The target is a bacterial protein, the cytotoxic translational repressor of a toxin-antitoxin stability system.

Target sequence: MQSSRRVLFTQEFKRNIKNLAKKYRSIRADLTPYITQLENGELPGDQIPGIEQHVYKVRVPNQSAGKGKRGGFRMIYYLKLKEEIILLSMYSKTIKTDISIEEITQIIKNNS

Starting binder sequence: EEEEEEEEEEELIDEFWDFFFEQMEKLQKENGSLSFLAIWKKYSKVMDWLEEILEKRKKKKKKQ

This is the structural model for those sequences.
Amino acid sequence: MQSSRRVLFTQEFKRNIKNLAKKYRSIRADLTPYITQLENGELPGDQIPGIEQHVYKVRVPNQSAGKGKRGGFRMIYYLKLKEEIILLSMYSKTIKTDISIEEITQIIKNNS
Amino acid sequence: EEEEEEEEEEELIDEFWDFFFEQMEKLQKENGSLSFLAIWKKYSKVMDWLEEILEKRKKKKKKQ
Repeated sequence: MQSSRRVLFTQEFKRNIKNLAKKYRSIRADLTPYITQLENGELPGDQIPGIEQHVYKVRVPNQSAGKGKRGGFRMIYYLKLKEEIILLSMYSKTIKTDISIEEITQIIKNNS
Repeated sequence: EEEEEEEEEEELIDEFWDFFFEQMEKLQKENGSLSFLAIWKKYSKVMDWLEEILEKRKKKKKKQ
């Protein structure tokens, strides 16, 4: 039984955080509970159907914008081999309505 | 002047995140025992301190 789970990130996720952090300074505090859950072996959010990989979308509040989970951020992550979490992408619902399966698939391919 | 100050703050925040991700990659490669969360929490405290300093700078400028 594994006691911990590795959390990794893509260059796309890094770029997303940097761009969002310029406008929304609370982003690291907003994300911290979810990073904690992932490291504890939990899988917050909902699995996205229609993708071969185990990809999840989690709703994150945006304290800087005064938005709850519904209108805040979306963080997309992927559970690889049941052992690793790879943070794929993050966006604000204010800027982007949704992320497509094609976009997610491309990010995974670019990270391979 | 106000636009220049905002641009400087954005650059500093950007440099912080570059530094954070660089440290994350380095520490995970070297050891593998230090978790993403541990690094995240460590550098969140650094960012809290930086934000406090920037707020002090804004108060000084207003007073002038």

All structures and effects on binding described here come from prediction, not from laboratory measurement.

## Trial 1: F21Q + M47F + D48E

In silico, the F21Q + M47F + D48E variant's affinity declines relative to the starting design, which remains the running best. In that design, binder Phe21 rests against target Phe9, Lys14 and Ile17, while binder Met47 and Asp48 hold target Arg28 by packing and a salt bridge. The variant cannot be placed reliably on the target, so its contacts are unknown. Putting a polar amide on a largely hydrophobic patch is a plausible cost, but any of the substitutions could contribute.

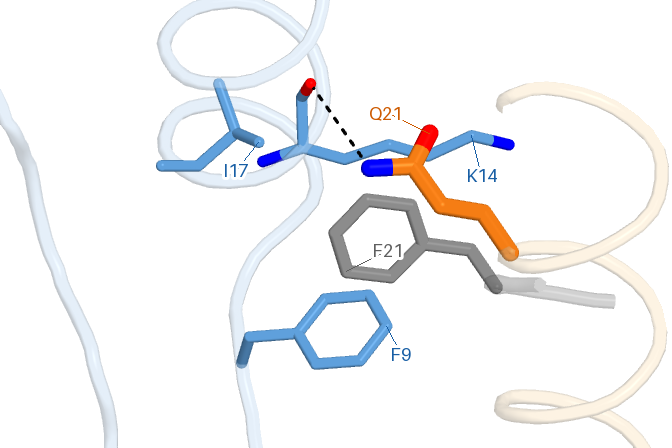
F21Q is shown with target Phe9, Lys14 and Ile17, with the old side chain in gray, the new one in orange and target residues in blue. These views use one predicted model apiece and draw its polar contacts as dashes; the discussion ignores those that don't recur across predictions.

## Trial 2: D18Q

The binder is altered by D18Q, and its predicted grip stays about as it was. The first-helix salt bridge from binder Asp18 to target Lys18 becomes a hydrogen bond, and binder Gln28 and Ser35 lose their hydrogen bonds to the target. A neutral polar partner seems adequate here, but the substitution is not kept.

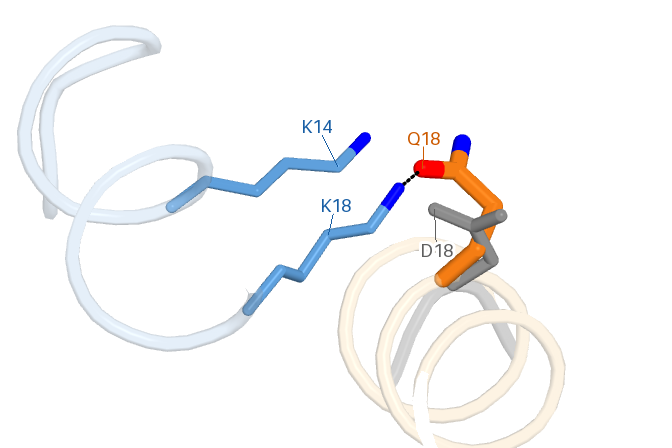
D18Q is shown with target Lys14 and Lys18.

## Trial 3: G32P

Against the target, the G32P form is predicted to perform better and becomes the running best. Binder Gly32, in the loop between the helices, has no lasting target contact, and proline only grazes target Arg6. Some packing by binder Phe36 and Leu37 is even lost, so the contacts do not explain the gain. Proline restricts the backbone and may hold the loop in a shape suited to binding.

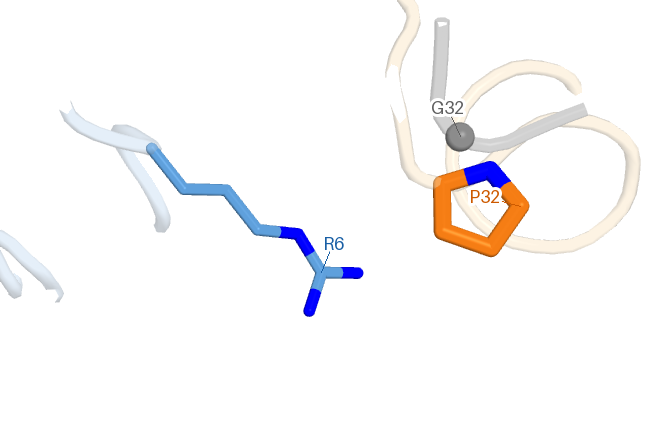
G32P is shown with target Arg6.

## Trial 4: D14L

For D14L, the model expects binding to hold, and the running best keeps Asp14. This binder aspartate forms salt bridges with target Lys18 and Lys22, whereas leucine simply lies against both. Lysine has a hydrocarbon stem beneath its charged tip, so nonpolar contact may make up for the lost charge pairing.

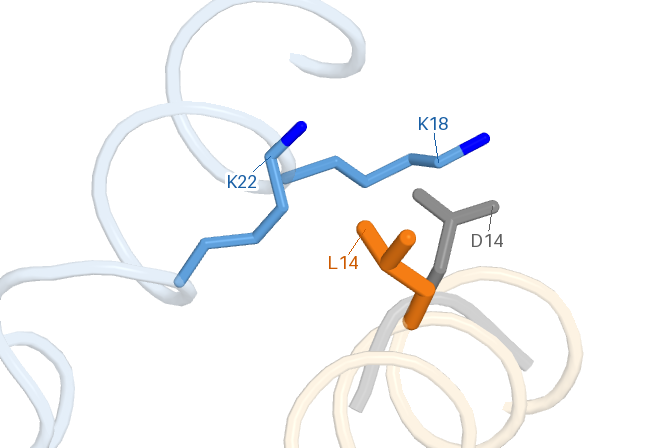
D14L is shown with target Lys18 and Lys22.

## Trial 5: E9R + D18R + F21Y

Following E9R + D18R + F21Y, the modelled complex shows impaired binding, and the set is dropped. Binder position 9 trades its salt bridge with target Arg25 for a hydrogen bond to the backbone of target Lys22. The new arginine at 18 loses touch with target Lys18, and binder Tyr21 keeps target Phe9 and Lys14 but not Ile17. Charge reversal opposite a basic surface and poorer aromatic packing are both plausible causes.

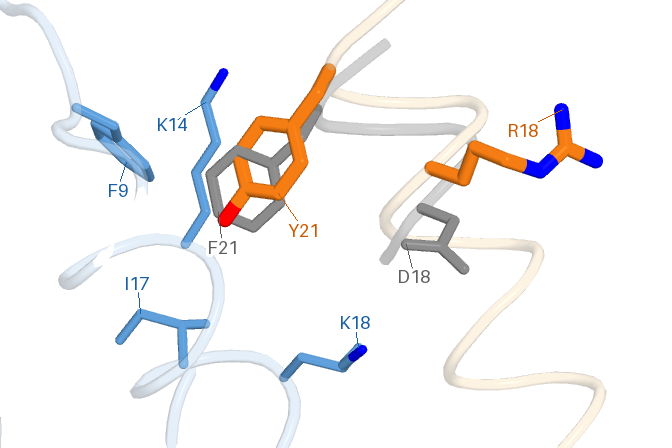
F21Y and D18R are shown with target Phe9, Lys14, Ile17 and Lys18.

## Trial 6: E51Q

There is reason to expect that E51Q makes binding neither stronger nor weaker, and it is not adopted. Binder Glu51, in the second helix, forms a salt bridge with target Arg28, while glutamine merely brushes target Arg25. The bridge appears dispensable, perhaps because binder Asp48 also pairs with Arg28.

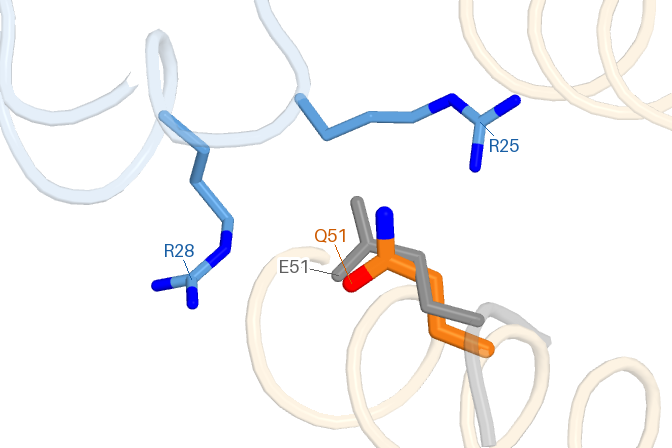
E51Q is shown with target Arg25 and Arg28.

## Trial 7: E25R

In silico, the E25R variant's affinity improves, making it the running best. Binder Glu25, in the first helix, lies against target Phe9 and hydrogen-bonds to target Gln11. Arginine keeps only the Phe9 contact, and binder Trp17, Phe36 and Trp40 each lose some packing. The contacts offer no clear explanation, although arginine's long chain and flat, charged end can suit an aromatic neighbor.

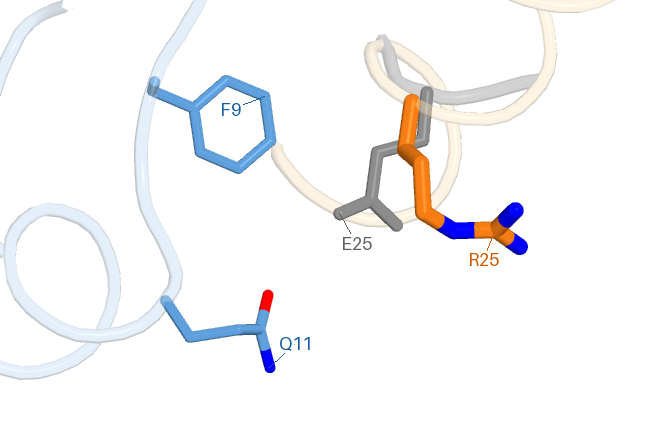
E25R is shown with target Phe9 and Gln11.

## Trial 8: K45I

The binder is altered by K45I, with no appreciable change in its computed grip. Neither lysine nor isoleucine at this second-helix position engages the target, so the added hydrophobicity has no partner there. The running best keeps Lys45.

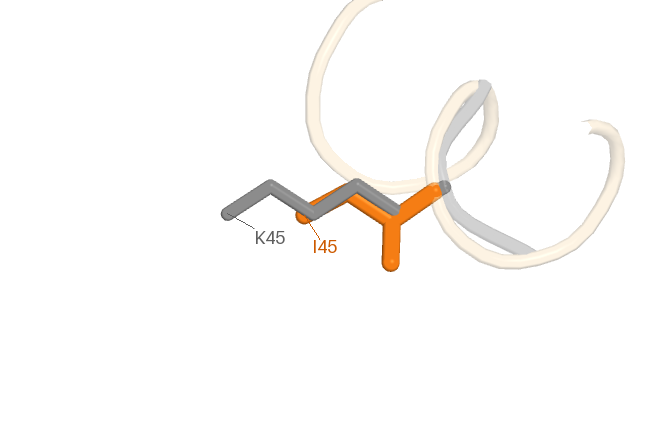
K45I is shown with no target residue near enough to draw.

## Trial 9: F21M + Q28Y + M47W

Against the target, the F21M + Q28Y + M47W form is predicted to perform worse than the running best and is set aside. Binder Met21 keeps target Phe9, Phe13 and Lys14 but loses Ile17. Binder Tyr28 gives up glutamine's hydrogen bond to the target Val7 backbone, instead bonding to target Arg6 and lying against Arg6 and Leu8. Binder Trp47 reaches target Arg25 as well as Arg28, while the salt bridge from binder Glu51 disappears. The extra contacts of the larger rings evidently do not offset what is lost, though no single substitution can be blamed.

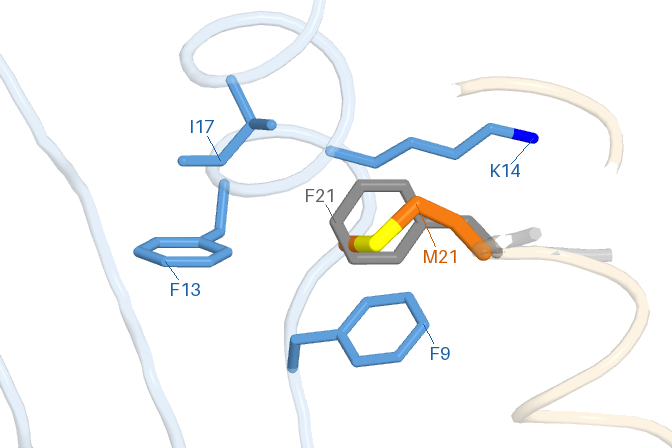
F21M is shown with target Phe9, Phe13, Lys14 and Ile17.

## Trial 10: E10S + P32D

For E10S + P32D, the model expects binding to fall, so neither is kept. Binder Glu10 lies against target Lys22, which the shorter serine hardly reaches. Binder Pro32, whose backbone hydrogen-bonds to target Arg6 in the running best, gives way to an aspartate that forms a salt bridge with that arginine. Loop stiffness may matter more than this charge pair, but the shortening at position 10 could also be responsible.

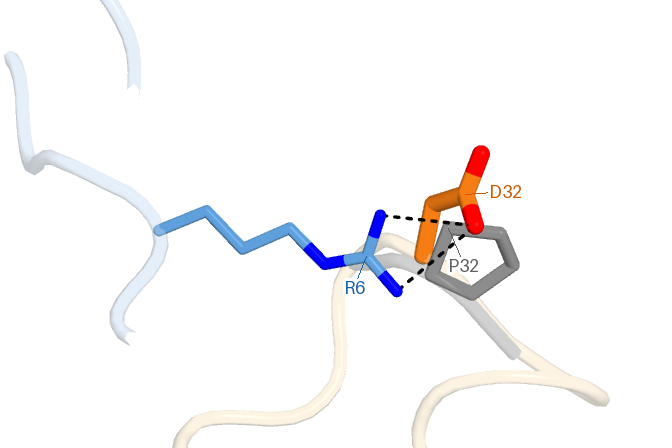
P32D is shown with target Arg6.

## Trial 11: K56E

Following K56E, the complex shows essentially unchanged predicted binding, and the running best stands. Binder position 56, late in the second helix, makes no persistent target contact with either charge, which probably explains why the reversal is tolerated.

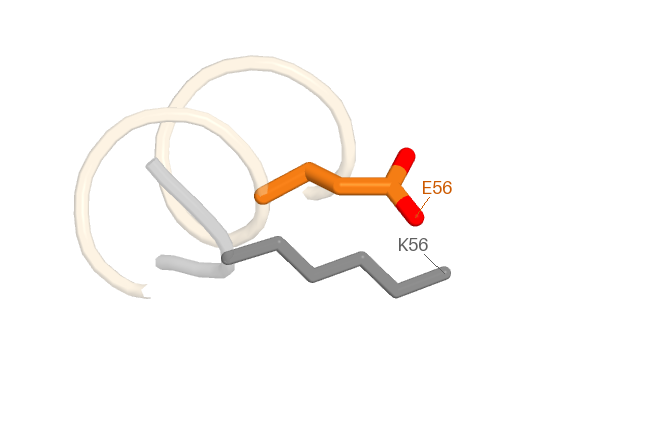
K56E is shown with no target residue within drawing range.

## Trial 12: Q23E

Q23E is expected to make binding neither stronger nor weaker and is not carried forward. Binder position 23 lies in the first helix, but neither glutamine nor glutamate engages the target from there. Added negative charge without a partner seems to offer little.

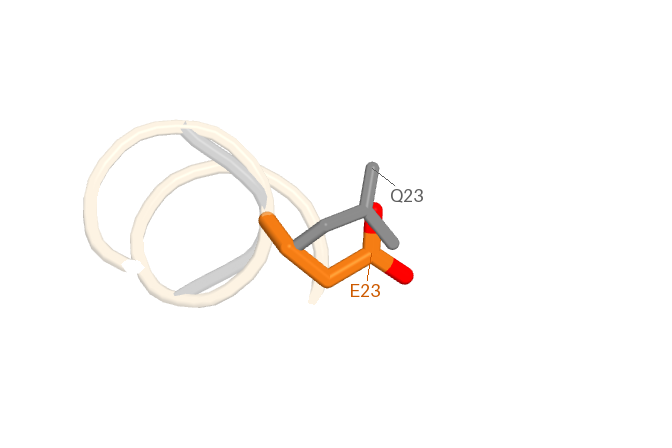
Q23E is shown with no target residue close by.

## Trial 13: S33D + Y43F + K56E

In silico, the S33D + Y43F + K56E variant's affinity improves, and all three substitutions enter the running best. Binder Tyr43 has no stable target contact, but phenylalanine settles against target Arg28, and binder Phe36 regains target Phe9. Binder positions 33, in the loop, and 56 stay out of contact. Since K56E alone made no clear difference, the gain probably involves the other substitutions. Removing the hydroxyl may let the ring approach the arginine, though an effect of Asp33 on the loop cannot be excluded.

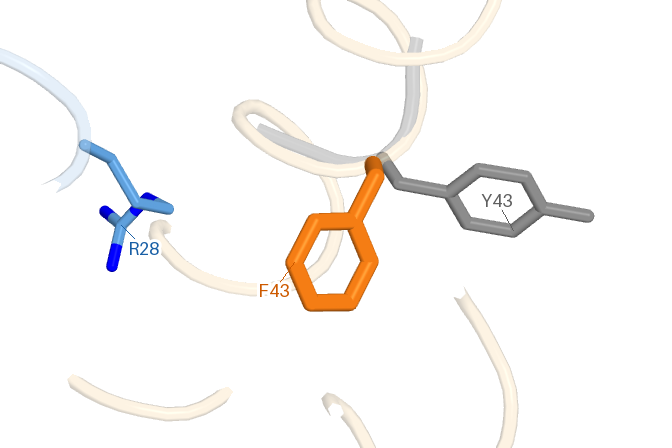
Y43F is shown with target Arg28.

## Trial 14: W17Y + E22D

The binder is altered by W17Y + E22D, which tightens its predicted grip and gives a new running best. Binder Trp17 lies against target Ile17, Ala21 and Arg28. Tyrosine keeps these contacts, adds target Lys18 and hydrogen-bonds to Arg28. Binder Asp22 preserves the salt bridge that glutamate made with target Lys14. Elsewhere, binder Arg25, Gln28 and Ser44 gain packing against target Gln11, Leu8 and Arg28, respectively. Tyrosine's combination of ring and hydroxyl is an attractive explanation, but it is not tested apart from E22D.

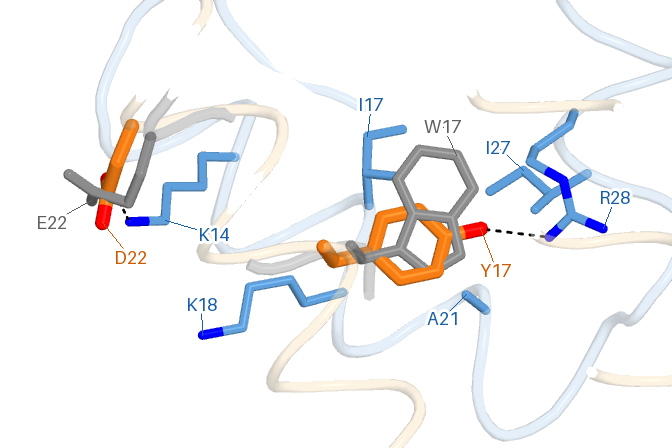
W17Y and E22D are shown with target Lys14, Ile17, Lys18, Ala21, Ile27 and Arg28.

## Trial 15: F21M + K41A

Against the target, the F21M + K41A form is predicted to perform worse than the running best and is discarded. Binder Met21 retains target Phe9, Lys14 and Ile17 but loses Phe13, and binder Arg25 loses a hydrogen bond it has by now formed with target Gln11. Alanine at binder position 41 removes only a glancing contact with target Thr32. The likelier cause is therefore that flexible methionine fills the hydrophobic patch less well than a ring, although K41A may contribute.

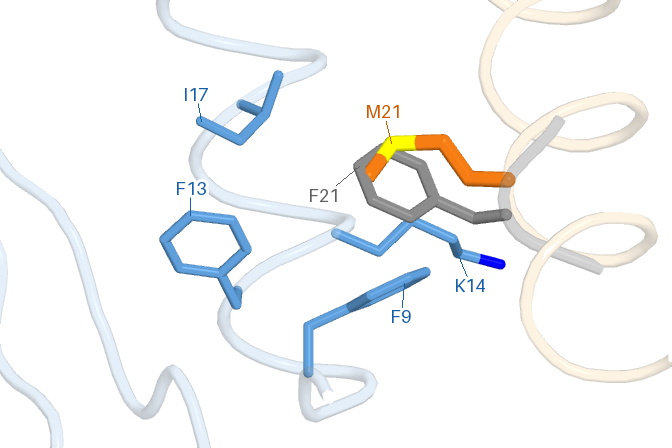
F21M is shown with target Phe9, Phe13, Lys14 and Ile17.

## Trial 16: Y17Q + E55K

For Y17Q + E55K, the model expects binding to fall, and the running best is retained. Binder Gln17 touches only target Lys18, giving up tyrosine's packing against Ile17, Ala21 and Arg28 and its hydrogen bond. Binder Lys55 loses the salt bridge that glutamate made with target Arg25, and binder Phe21 slips away from target Phe13. The loss of the ring and the charge reversal could each be costly.

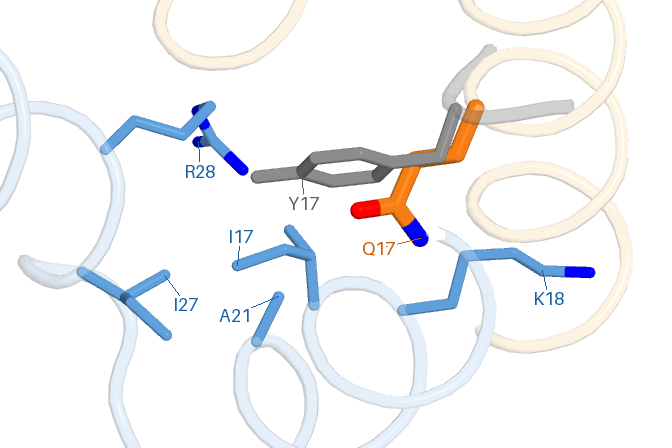
Y17Q is shown with target Ile17, Lys18, Ala21, Ile27 and Arg28.

## The final design

The best design overall comes from trial 14 and carries W17Y + E22D + E25R + G32P + S33D + Y43F + K56E. It is predicted to bind far better than the starting design, and its interface is modelled with confidence.

Final binder sequence: EEEEEEEEEEELIDEFYDFFFDQMRKLQKENPDLSFLAIWKKFSKVMDWLEEILEERKKKKKKQ

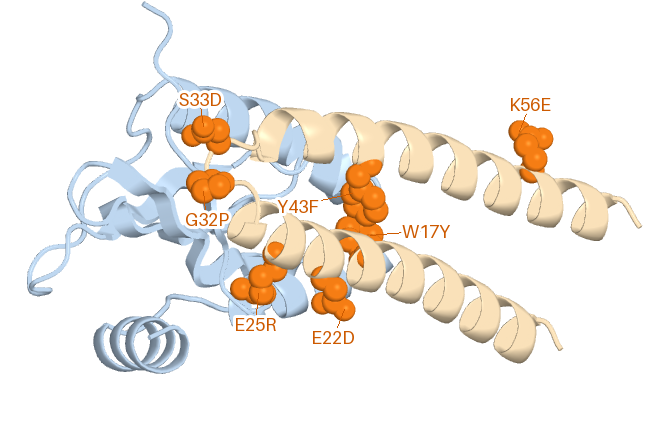
The whole final complex is shown with the target in pale blue, the binder in pale orange and the side chains that differ from the start as orange spheres.

## What this target wants

The predictions favor an aromatic core. Binder Phe21 covers target Phe9, Phe13, Lys14 and Ile17, while binder Tyr17 spans target Ile17, Lys18, Ala21 and Arg28 and hydrogen-bonds to the last. Binder Phe36, Leu37 and Trp40 cover the surface around target Ile35, although no trial varies them.

Target Arg28 is a hub, met by packing from binder Phe43 and Met47 and by charge from binder Asp48 and Glu51. Acids at binder positions 14, 18, 22 and 55 face target Lys14, Lys18 and Arg25, but individual salt bridges seem negotiable, as Leu14, Gln18 and Gln51 are each tolerated. The clearest individual preferences are proline at binder loop position 32 and arginine at binder position 25, beside target Phe9.

The predictions argue against replacing Phe21, removing the ring at binder position 17, or turning acids that face basic target residues into bases, though each of these is tested only in combination. They also give no reason to pursue extra contacts for their own sake, or lone substitutions at binder positions 23, 45 and 56, which stay clear of the target.